# Exploring a minibinder for the methylaspartate mutase E chain

The target is the bacterial methylaspartate mutase E chain.

Target sequence: MQEECDLLPSTIDAYTRLNRYEEAAVGIQKSIEAGTSKLNGLPVVNHGVAACRRMTEALEKPIQVRHGTPDARLLAEIAMASGFTSYEGGGISYNIPYAKRVTLEKSIRDWQYCDRLMGMYEEHGIRINREPFGPLTGTLIPPFMSHAVAIIEGLLALEQGVKSITVGYGQVGCLTQDIAAIQSLRELSHEYFQNYGFDDYELSTVFHQWMGGFPEDESKAFAVISWGRGGRRDVRRH

Starting minibinder: SKTKILIIATIILLFFLIYALGGNEEEKQELIDEVKSYDFSEEELEEAFELVFGPAGFSDDEIDFLMSIFEEYLD

Folding the sequences together gives this model.
């Protein structure tokens, strides 16, 4: 019921997510002068390891980084050293809506660095959970394709030595369909992970609240039906 | 390493999302240009298509048809 509720999500500051650390520093200074926060999240890189570790050690629950940019490499270094044990995001799920100037390959490669780092923590006995999820999987694609994105991002993480994966499903508002979808995602994730040779991992599933996903509209449903029927007939003259 | 195949699968997924939503030819061509920057075999392309459409329950015949559409753009 509450897989995500067993850890504390931590929204990272927007300047930090864009690698604009000088502007994050200005926001910190303005917050001090104003006596109230002028930032919309945690400026983890600017705070540094020692300060963030004092926070993580004071809390009773594991803490998750919530990240919205393709290049999370420095943030991942500081966050993992600081005691965060879960990292949400991915090179696919966040690339298309937020990072038009970063190629898909670069986004995936930068996240492989992050996953390799987390795999190194695993090798030293510190398990880091990776949750491949973001606006693409929760709001911008048909539900049946969101399974493929979760599996592909999961495989990318497993390949780098991550052994704790959380796959998420964006609820569409129909309880029966939502339950069937999350059960299918769990089974399919196991199937594909094991087909690719991964058999030593932990898999968790979570529901994300309704995010206004891809409408069940006729263009997508029609395209799927037409493709199935059109496959027995030549629909193109080339 | 399976990184190349996983990247190619992601490009295929985005291409068909745009295709199904009625996206313009420029958007589709950008994805085609990106996938063409990789060397891949027919077997690797088939594996990428299985990653995209297998979880959704598409049959082998449906996947073969979708591959044929994609391959026309690769020309």
């Amino acid at each position: 019921m509450q897989e995500e509720c067993d850890l504390l999500p931590s929204t990272i500051d927007a300047y930090t997510r864009l690698n604009r650390y000088e502007e994050a520093a200005v926001g910190i200074q303005k917050s001090i002068e104003a006596g109230t926060s002028k930032l919309n999240g945690l400026p983890v890189v600017n705070h540094g390891v020692a300060a963030c570790r004092r926070m993580t050690e004071a809390l009773e629950k594991p803490i998750q980084v919530r990240h919205g940019t393709p290049d999370a490499r420095l943030l991942a270094e500081i966050a993992m050293a600081s005691g965060f044990t879960s990292y949400e995001g991915g090179g696919i799920s966040y690339n298309i809506p937020y990072a038009k100037r970063v190629t898909l390959e670069k986004s995936i490669r930068d996240w492989q660095y992050c996953d390799r780092l987390m795999g190194m923590y695993e090798e030293h006995g510190i398990r880091i959970n990776r949750e491949p999820f973001g606006p693409l999987t929760g709001t911008l694609i048909p539900p049946f394709m969101s399974h493929a994105v979760a599996i592909i991002e999961g495989l990318l993480a497993l390949e780098q030595g991550v052994k704790s994966i959380t796959v998420g499903y964006g609820q569409v508002g129909c309880l029966t369909q939502d339950i069937a979808a999350i059960q299918s995602l769990r089974e399919l994730s196991h199937e594909y992970f094991q087909n690719y040779g991964f058999d030593d991992y932990e898999l968790s599933t979570v529901f994300h609240q309704w995010m206004g996903g891809f409408p069940e509209d006729e263009s997508k449903a029609f395209a799927v039906i037409s493709w199935g029927r059109g496959g027995r007939r030549d629909v193109r003259r080339h | 390493s399976k990184t190349k195949i996983l990247i190619i699968a992601t490009i295929i997924l985005l291409f068909f999302l745009i295709y199904a939503l009625g996206g313009n030819e420029e958007e589709k061509q950008e994805l085609i240009d990106e996938v063409k920057s990789y060397d891949f075999s027919e077997e690797e392309l088939e594996e990428a298509f299985e990653l995209v459409f297998g979880p959704a329950g598409f049959s082998d015949d449906e996947i073969d048809f979708l591959m044929s559409i994609f391959e026309e753009y690769l020309d």

All structures and binding effects here are computed estimates that only experiments could confirm.

## Step 1: p.Thr3Gln

There is reason to expect that p.Thr3Gln makes binding much weaker. In the binder's first helix, Thr3 hydrogen-bonds to the target's Gln112 and Glu159. With glutamine, no reliable bound structure emerges. Glutamine can form hydrogen bonds too, but its longer reach may not suit this spot. The starting design stays.

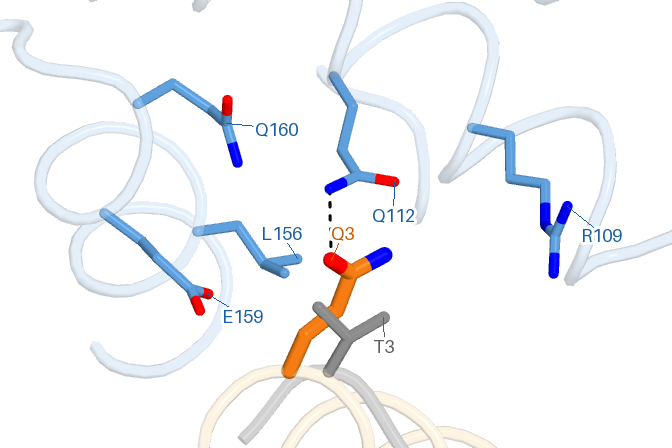
The p.Thr3Gln site near target Gln112 and Glu159, with the old side chain in gray, the new one in orange and target residues in blue. Dashes in these pictures mark polar contacts in a single prediction; a bond that most other predictions lack is treated as absent in the text.

## Step 2: p.Leu14Val

If p.Leu14Val is applied, binding is predicted to go up. Leu14, further along the first helix, rests against target Ile96; valine keeps that contact and adds Leu104. Elsewhere, binder Glu34 gains a hydrogen bond to the backbone of target Leu104, and binder Leu51 meets target Ile152. A shorter hydrophobic side chain may let the surfaces settle together. This becomes the best design so far.

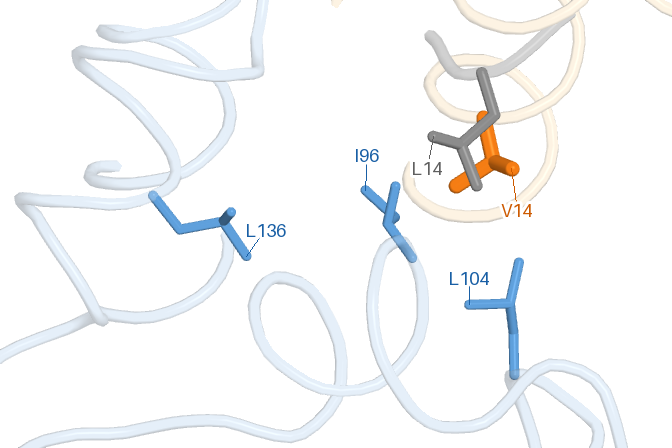
The p.Leu14Val site with target Ile96, Leu104 and Leu136.

## Step 3: p.Thr10Ala

In the p.Thr10Ala variant, predicted recognition of the target improves again. Thr10 sits against target Ile92, Leu104 and Ile108. Alanine touches only Ile92, while binder Glu34 picks up target Thr103. Burying a hydroxyl among oily side chains can be costly, so removing it may outweigh the lost packing. Ala10 is carried forward alongside Val14.

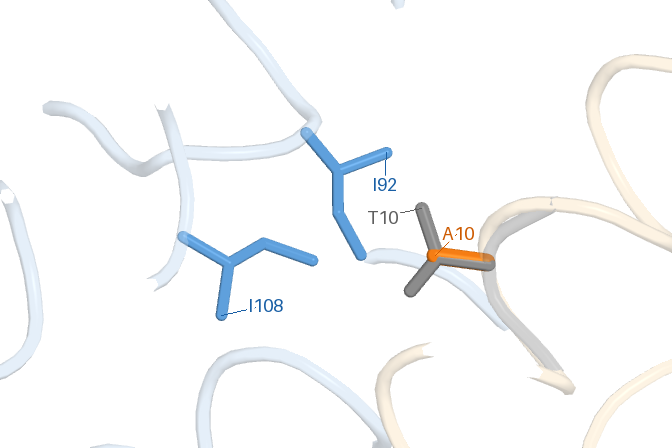
The p.Thr10Ala site with target Ile92 and Ile108, the old binder overlaid on the new pose.

## Step 4: p.Glu62Pro

Compared with the best design so far, p.Glu62Pro computes as negative for binding. Glu62, in the binder's fourth helix, has no lasting target contact. Proline just grazes target Trp227, and binder Leu17 gains target Ile141. These contacts don't explain the decline, though proline's rigid ring may disturb the helix. Glu62 stays.

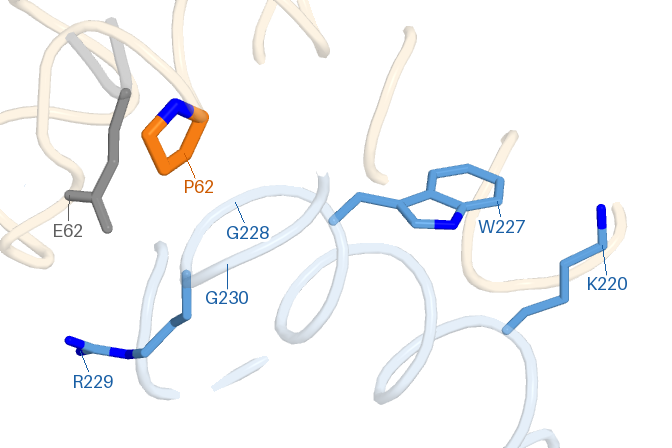
The p.Glu62Pro site with target Lys220, Trp227 and Arg229.

## Step 5: p.Leu17Met

We can expect p.Leu17Met to make binding neither stronger nor weaker. Leu17, in the first helix, lies against target Met145, whereas the more flexible methionine reaches Leu136 and Ile141. Trading one hydrophobic contact patch for another seems to be an even exchange, and leucine is kept.

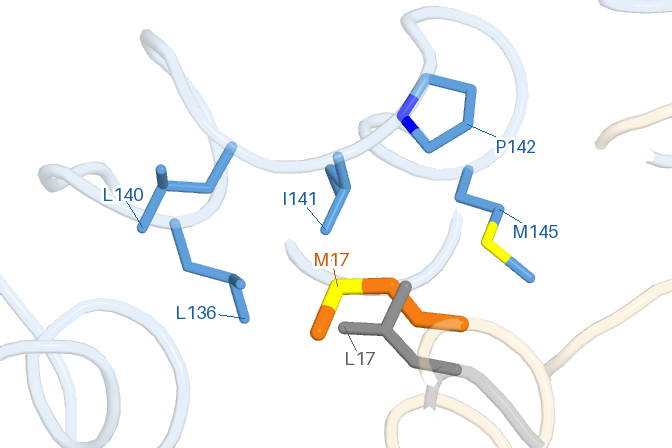
The p.Leu17Met site with target Leu136, Ile141 and Met145.

## Step 6: p.Phe70Met

With p.Phe70Met applied, predicted binding stays about flat. Neither side chain makes a persistent target contact from this position in the fourth helix. Binder Glu34 loses its contact with target Thr103, apparently at little cost. The mutation is set aside.

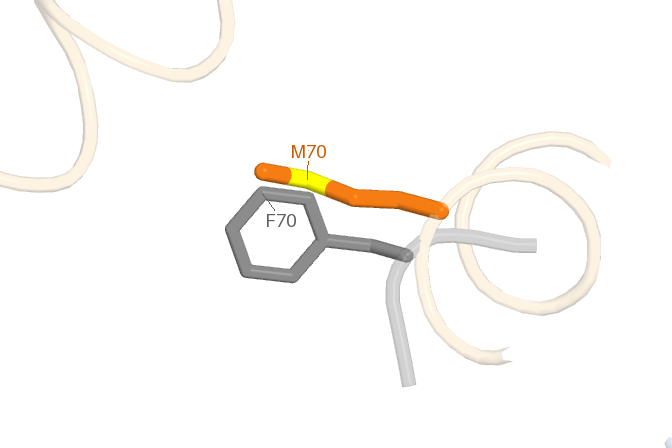
The p.Phe70Met site, with no target residue close enough to draw.

## Step 7: p.Tyr19Phe

In the p.Tyr19Phe variant, modelled recognition roughly equals that of the best design so far. Tyr19, in the first helix, only brushes target Trp227, and phenylalanine has no consistent partner. The tyrosine hydroxyl seems to contribute little, but removing it offers no advantage, so Tyr19 remains.

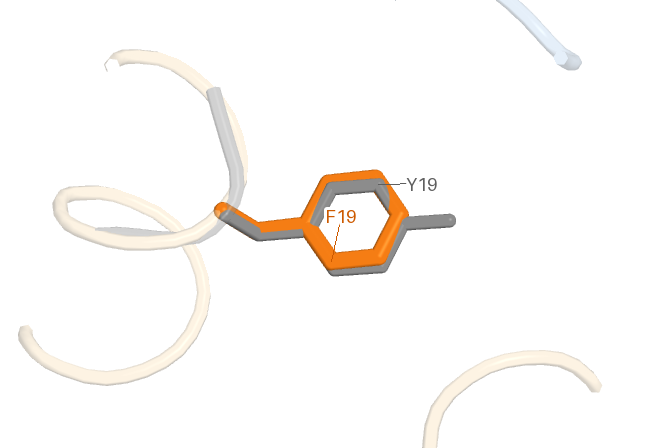
The p.Tyr19Phe site, with the old binder overlaid on the new pose and no target residue near enough to show.

## Step 8: p.Ser1Tyr

The computed outcome of p.Ser1Tyr is negative for binding. At the binder's N-terminus, Ser1 hydrogen-bonds to target Glu159. Tyrosine loses that bond and instead leans against Glu159 and Phe198. A carboxylate is probably better served by a nearby hydrogen-bond donor than by an aromatic ring. Serine is retained.

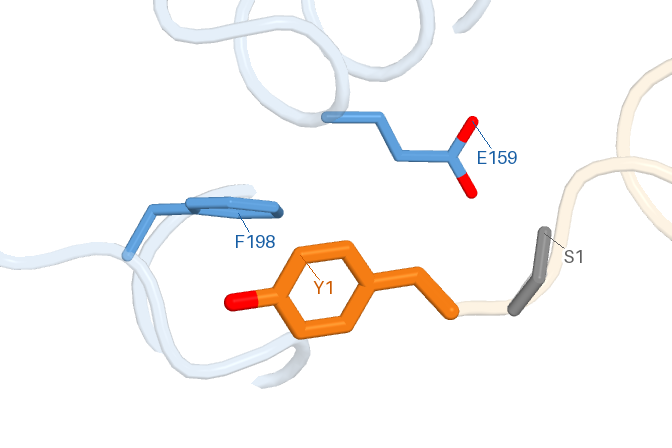
The p.Ser1Tyr site with target Glu159 and Phe198.

## Step 9: p.Leu6Tyr

There is reason to expect that p.Leu6Tyr leaves binding strength about unchanged. From the first helix, Leu6 nestles against target Ile152, Leu155 and Leu156. Tyrosine keeps both leucines but exchanges Ile152 for Tyr196. The binder shifts, its Leu17 gaining target Ile141 and its Leu13 losing Ala148. The ring seems to be accommodated by repositioning, with no net benefit, and Leu6 stays.

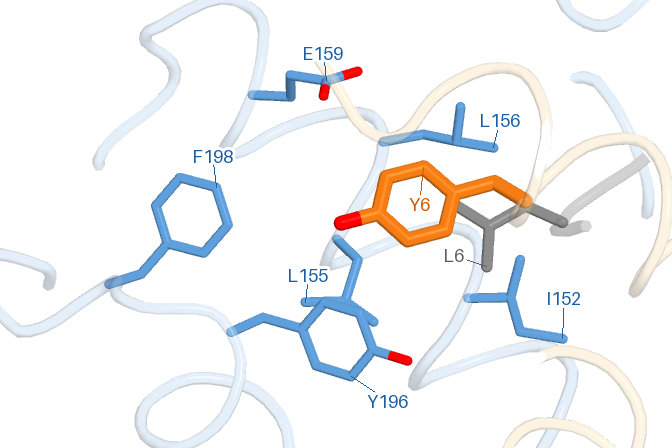
The p.Leu6Tyr site with target Ile152, Leu155, Leu156 and Tyr196.

## Step 10: p.Phe16Pro

If p.Phe16Pro is introduced, binding is expected to go down. Phe16, in the first helix, makes only glancing contact with target Met145. With proline the binder moves, and its Pro16, Phe15 and Phe70 all meet target Trp227. Proline lacks the backbone NH that a helix relies on, so these new contacts may reflect distortion more than a better fit. The mutation is dropped.

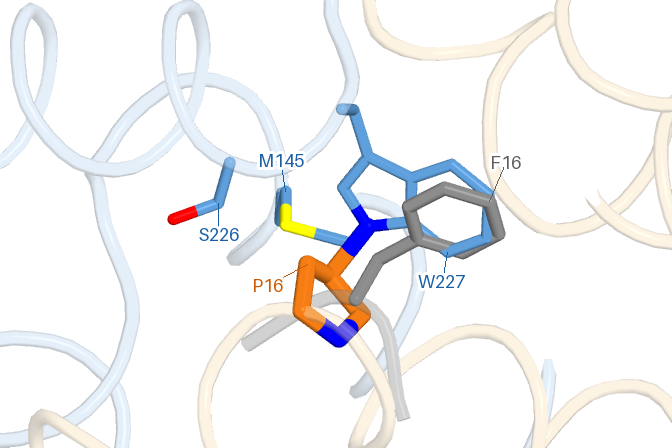
The p.Phe16Pro site with target Met145, Ser226 and Trp227.

## Step 11: p.Phe16Asn

In the p.Phe16Asn variant, predicted recognition is far poorer than in the best design so far. The light touch on target Met145 gives way to an equally light one on Ile141. The binder again changes position, bringing its Leu21 against target Leu140. Asparagine and proline both remove a large hydrophobic ring and both favor helices poorly, so Phe16 may help maintain the binder's shape and placement. It stays.

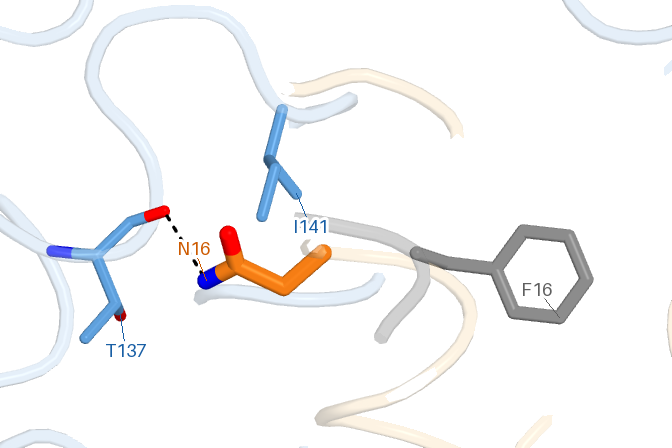
The p.Phe16Asn site with target Thr137 and Ile141, the old binder overlaid on the new pose.

## Step 12: p.Pro55Ser

Set against the best design so far, p.Pro55Ser has a negative computed effect on binding. Pro55, in the third helix, fits against target His147, Ala148, Ile151 and Tyr192. Serine holds on to Tyr192 alone, although binder Leu17 gains target Ile141. The small polar side chain probably leaves this largely hydrophobic hollow underfilled. Proline is kept.

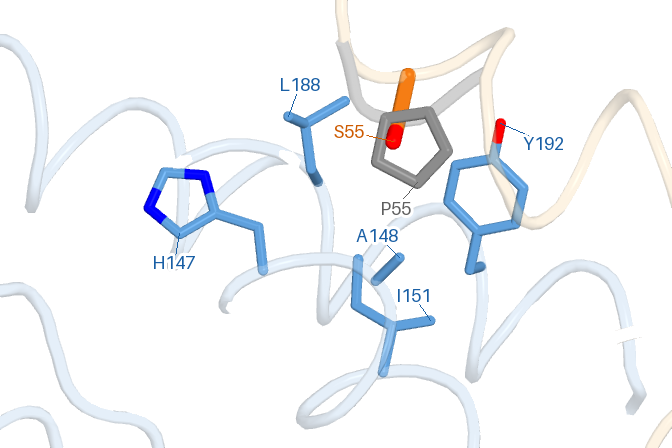
The p.Pro55Ser site with target His147, Ala148, Ile151 and Tyr192.

## Step 13: p.Lys2His

We can expect p.Lys2His to make binding stronger. In the N-terminal loop, both residues hydrogen-bond through their backbone to target Glu159 and rest against Tyr196. Elsewhere, binder Glu50 gains a backbone hydrogen bond to target Tyr192, and binder Leu17 gains target Ile141. Histidine's flat ring may suit Tyr196 better than a flexible lysine does, though the contacts don't establish this. His2 joins Ala10 and Val14 in the best design so far.

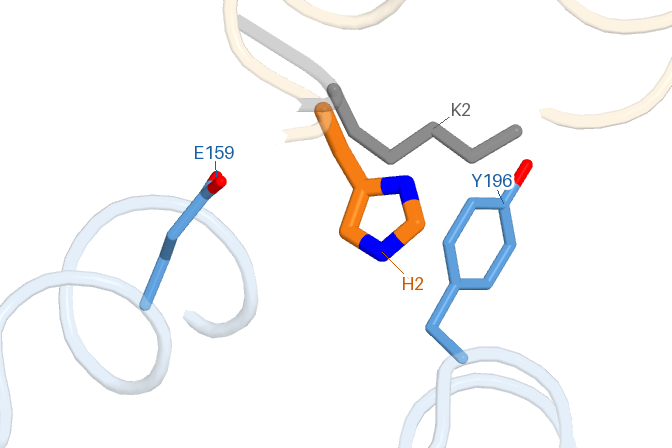
The p.Lys2His site with target Glu159 and Tyr196.

## Step 14: p.Phe16Pro

If p.Phe16Pro is applied to the design carrying His2, predicted binding goes down sharply. Here Phe16 sits against target Trp227. Proline also touches Trp227, but the binder is displaced and its Ala20 meets target Phe222. As before, losing the aromatic ring, straining the helix, or both could be responsible. Phe16 remains.

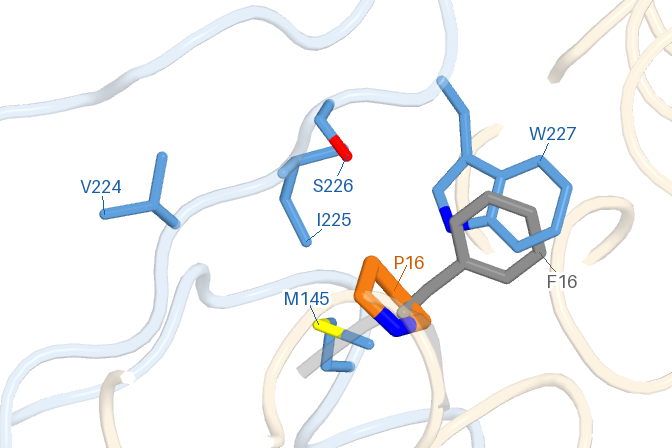
The p.Phe16Pro site with target Met145, Val224 and Trp227.

## Step 15: p.Leu17Val

In the p.Leu17Val variant, predicted recognition is about level with the best design so far. Leu17 now contacts target Ile141 and Met145; valine keeps Ile141 and swaps Met145 for Pro142. Binder Glu50 loses its backbone hydrogen bond to target Tyr192. Together with the methionine result, this suggests that the patch accepts hydrophobic side chains of several shapes. Leucine stays.

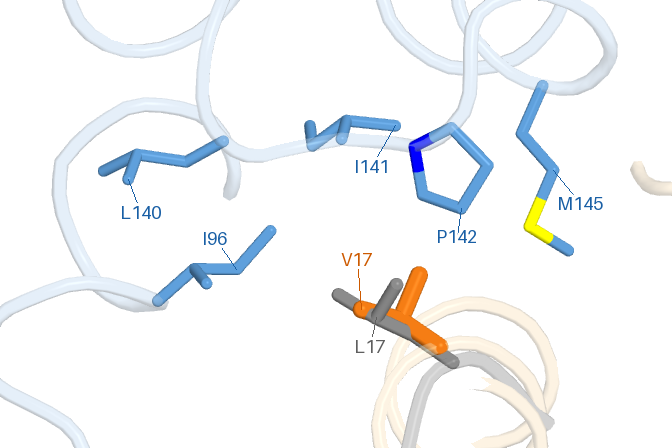
The p.Leu17Val site with target Ile141, Pro142 and Met145.

## Step 16: p.Glu72Asp

The computed outcome of p.Glu72Asp is essentially flat for binding. Neither acidic residue engages the target steadily from the fourth helix, though binder Leu17 gains target Pro142. Shortening a side chain outside the interface while keeping its charge appears to matter little, and the mutation is not adopted.

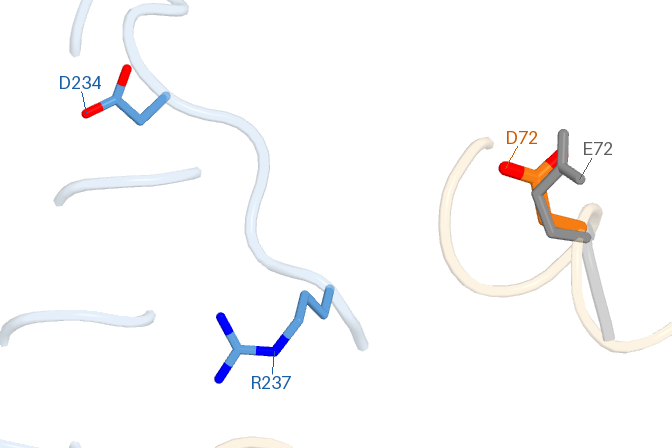
The p.Glu72Asp site with target Asp234 and Arg237.

## The resulting design

The best design overall is p.Lys2His + p.Thr10Ala + p.Leu14Val. It is predicted to bind far better than the starting minibinder, and its interface is modelled with confidence.

Final sequence: SHTKILIIAAIILVFFLIYALGGNEEEKQELIDEVKSYDFSEEELEEAFELVFGPAGFSDDEIDFLMSIFEEYLD

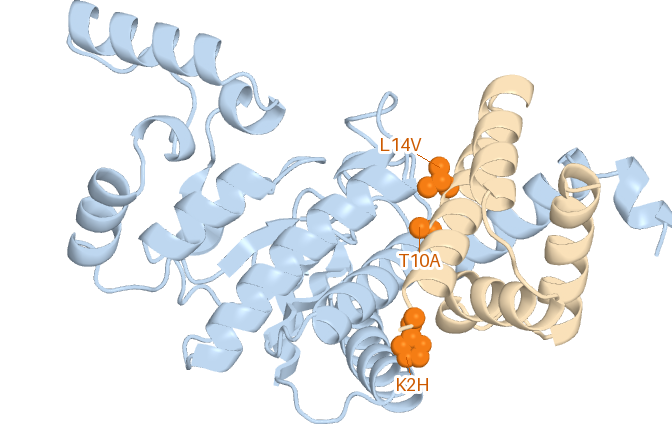
The whole final complex, with the target in pale blue, the binder in pale orange and the side chains from p.Lys2His + p.Thr10Ala + p.Leu14Val as orange spheres.

## What this target wants from a binder

The predictions favor a hydrophobic first helix with compact side chains in the right places: binder Ala10 against target Ile92, and Val14 against Ile96 and Leu104. Other positions on this helix are more forgiving. Position 6 accepts leucine or tyrosine beside target Leu155 and Leu156, and position 17 accepts leucine, methionine or valine near Ile141.

At the N-terminus, they favor short hydrogen-bonding side chains, with binder Ser1 meeting target Glu159 and Thr3 meeting Gln112. Between them, histidine is preferred to lysine against target Tyr196.

They also favor keeping binder Phe16 beside target Trp227, and Pro55 against Ala148, Ile151 and Tyr192. The modelled interface includes further contacts that no mutation tested directly, among them binder Leu51 with target Tyr192 and Tyr196, and binder Phe53 and Phe58 with target Phe144.

The substitutions to avoid, on these predictions, are tyrosine at position 1, glutamine at 3, proline or asparagine at 16, serine at 55 and proline at 62. Conservative swaps at 19, 70 and 72 make little computed difference. Extra contacts alone are a poor guide, since the predictions reward a smaller side chain at position 10 even though it touches less of the target.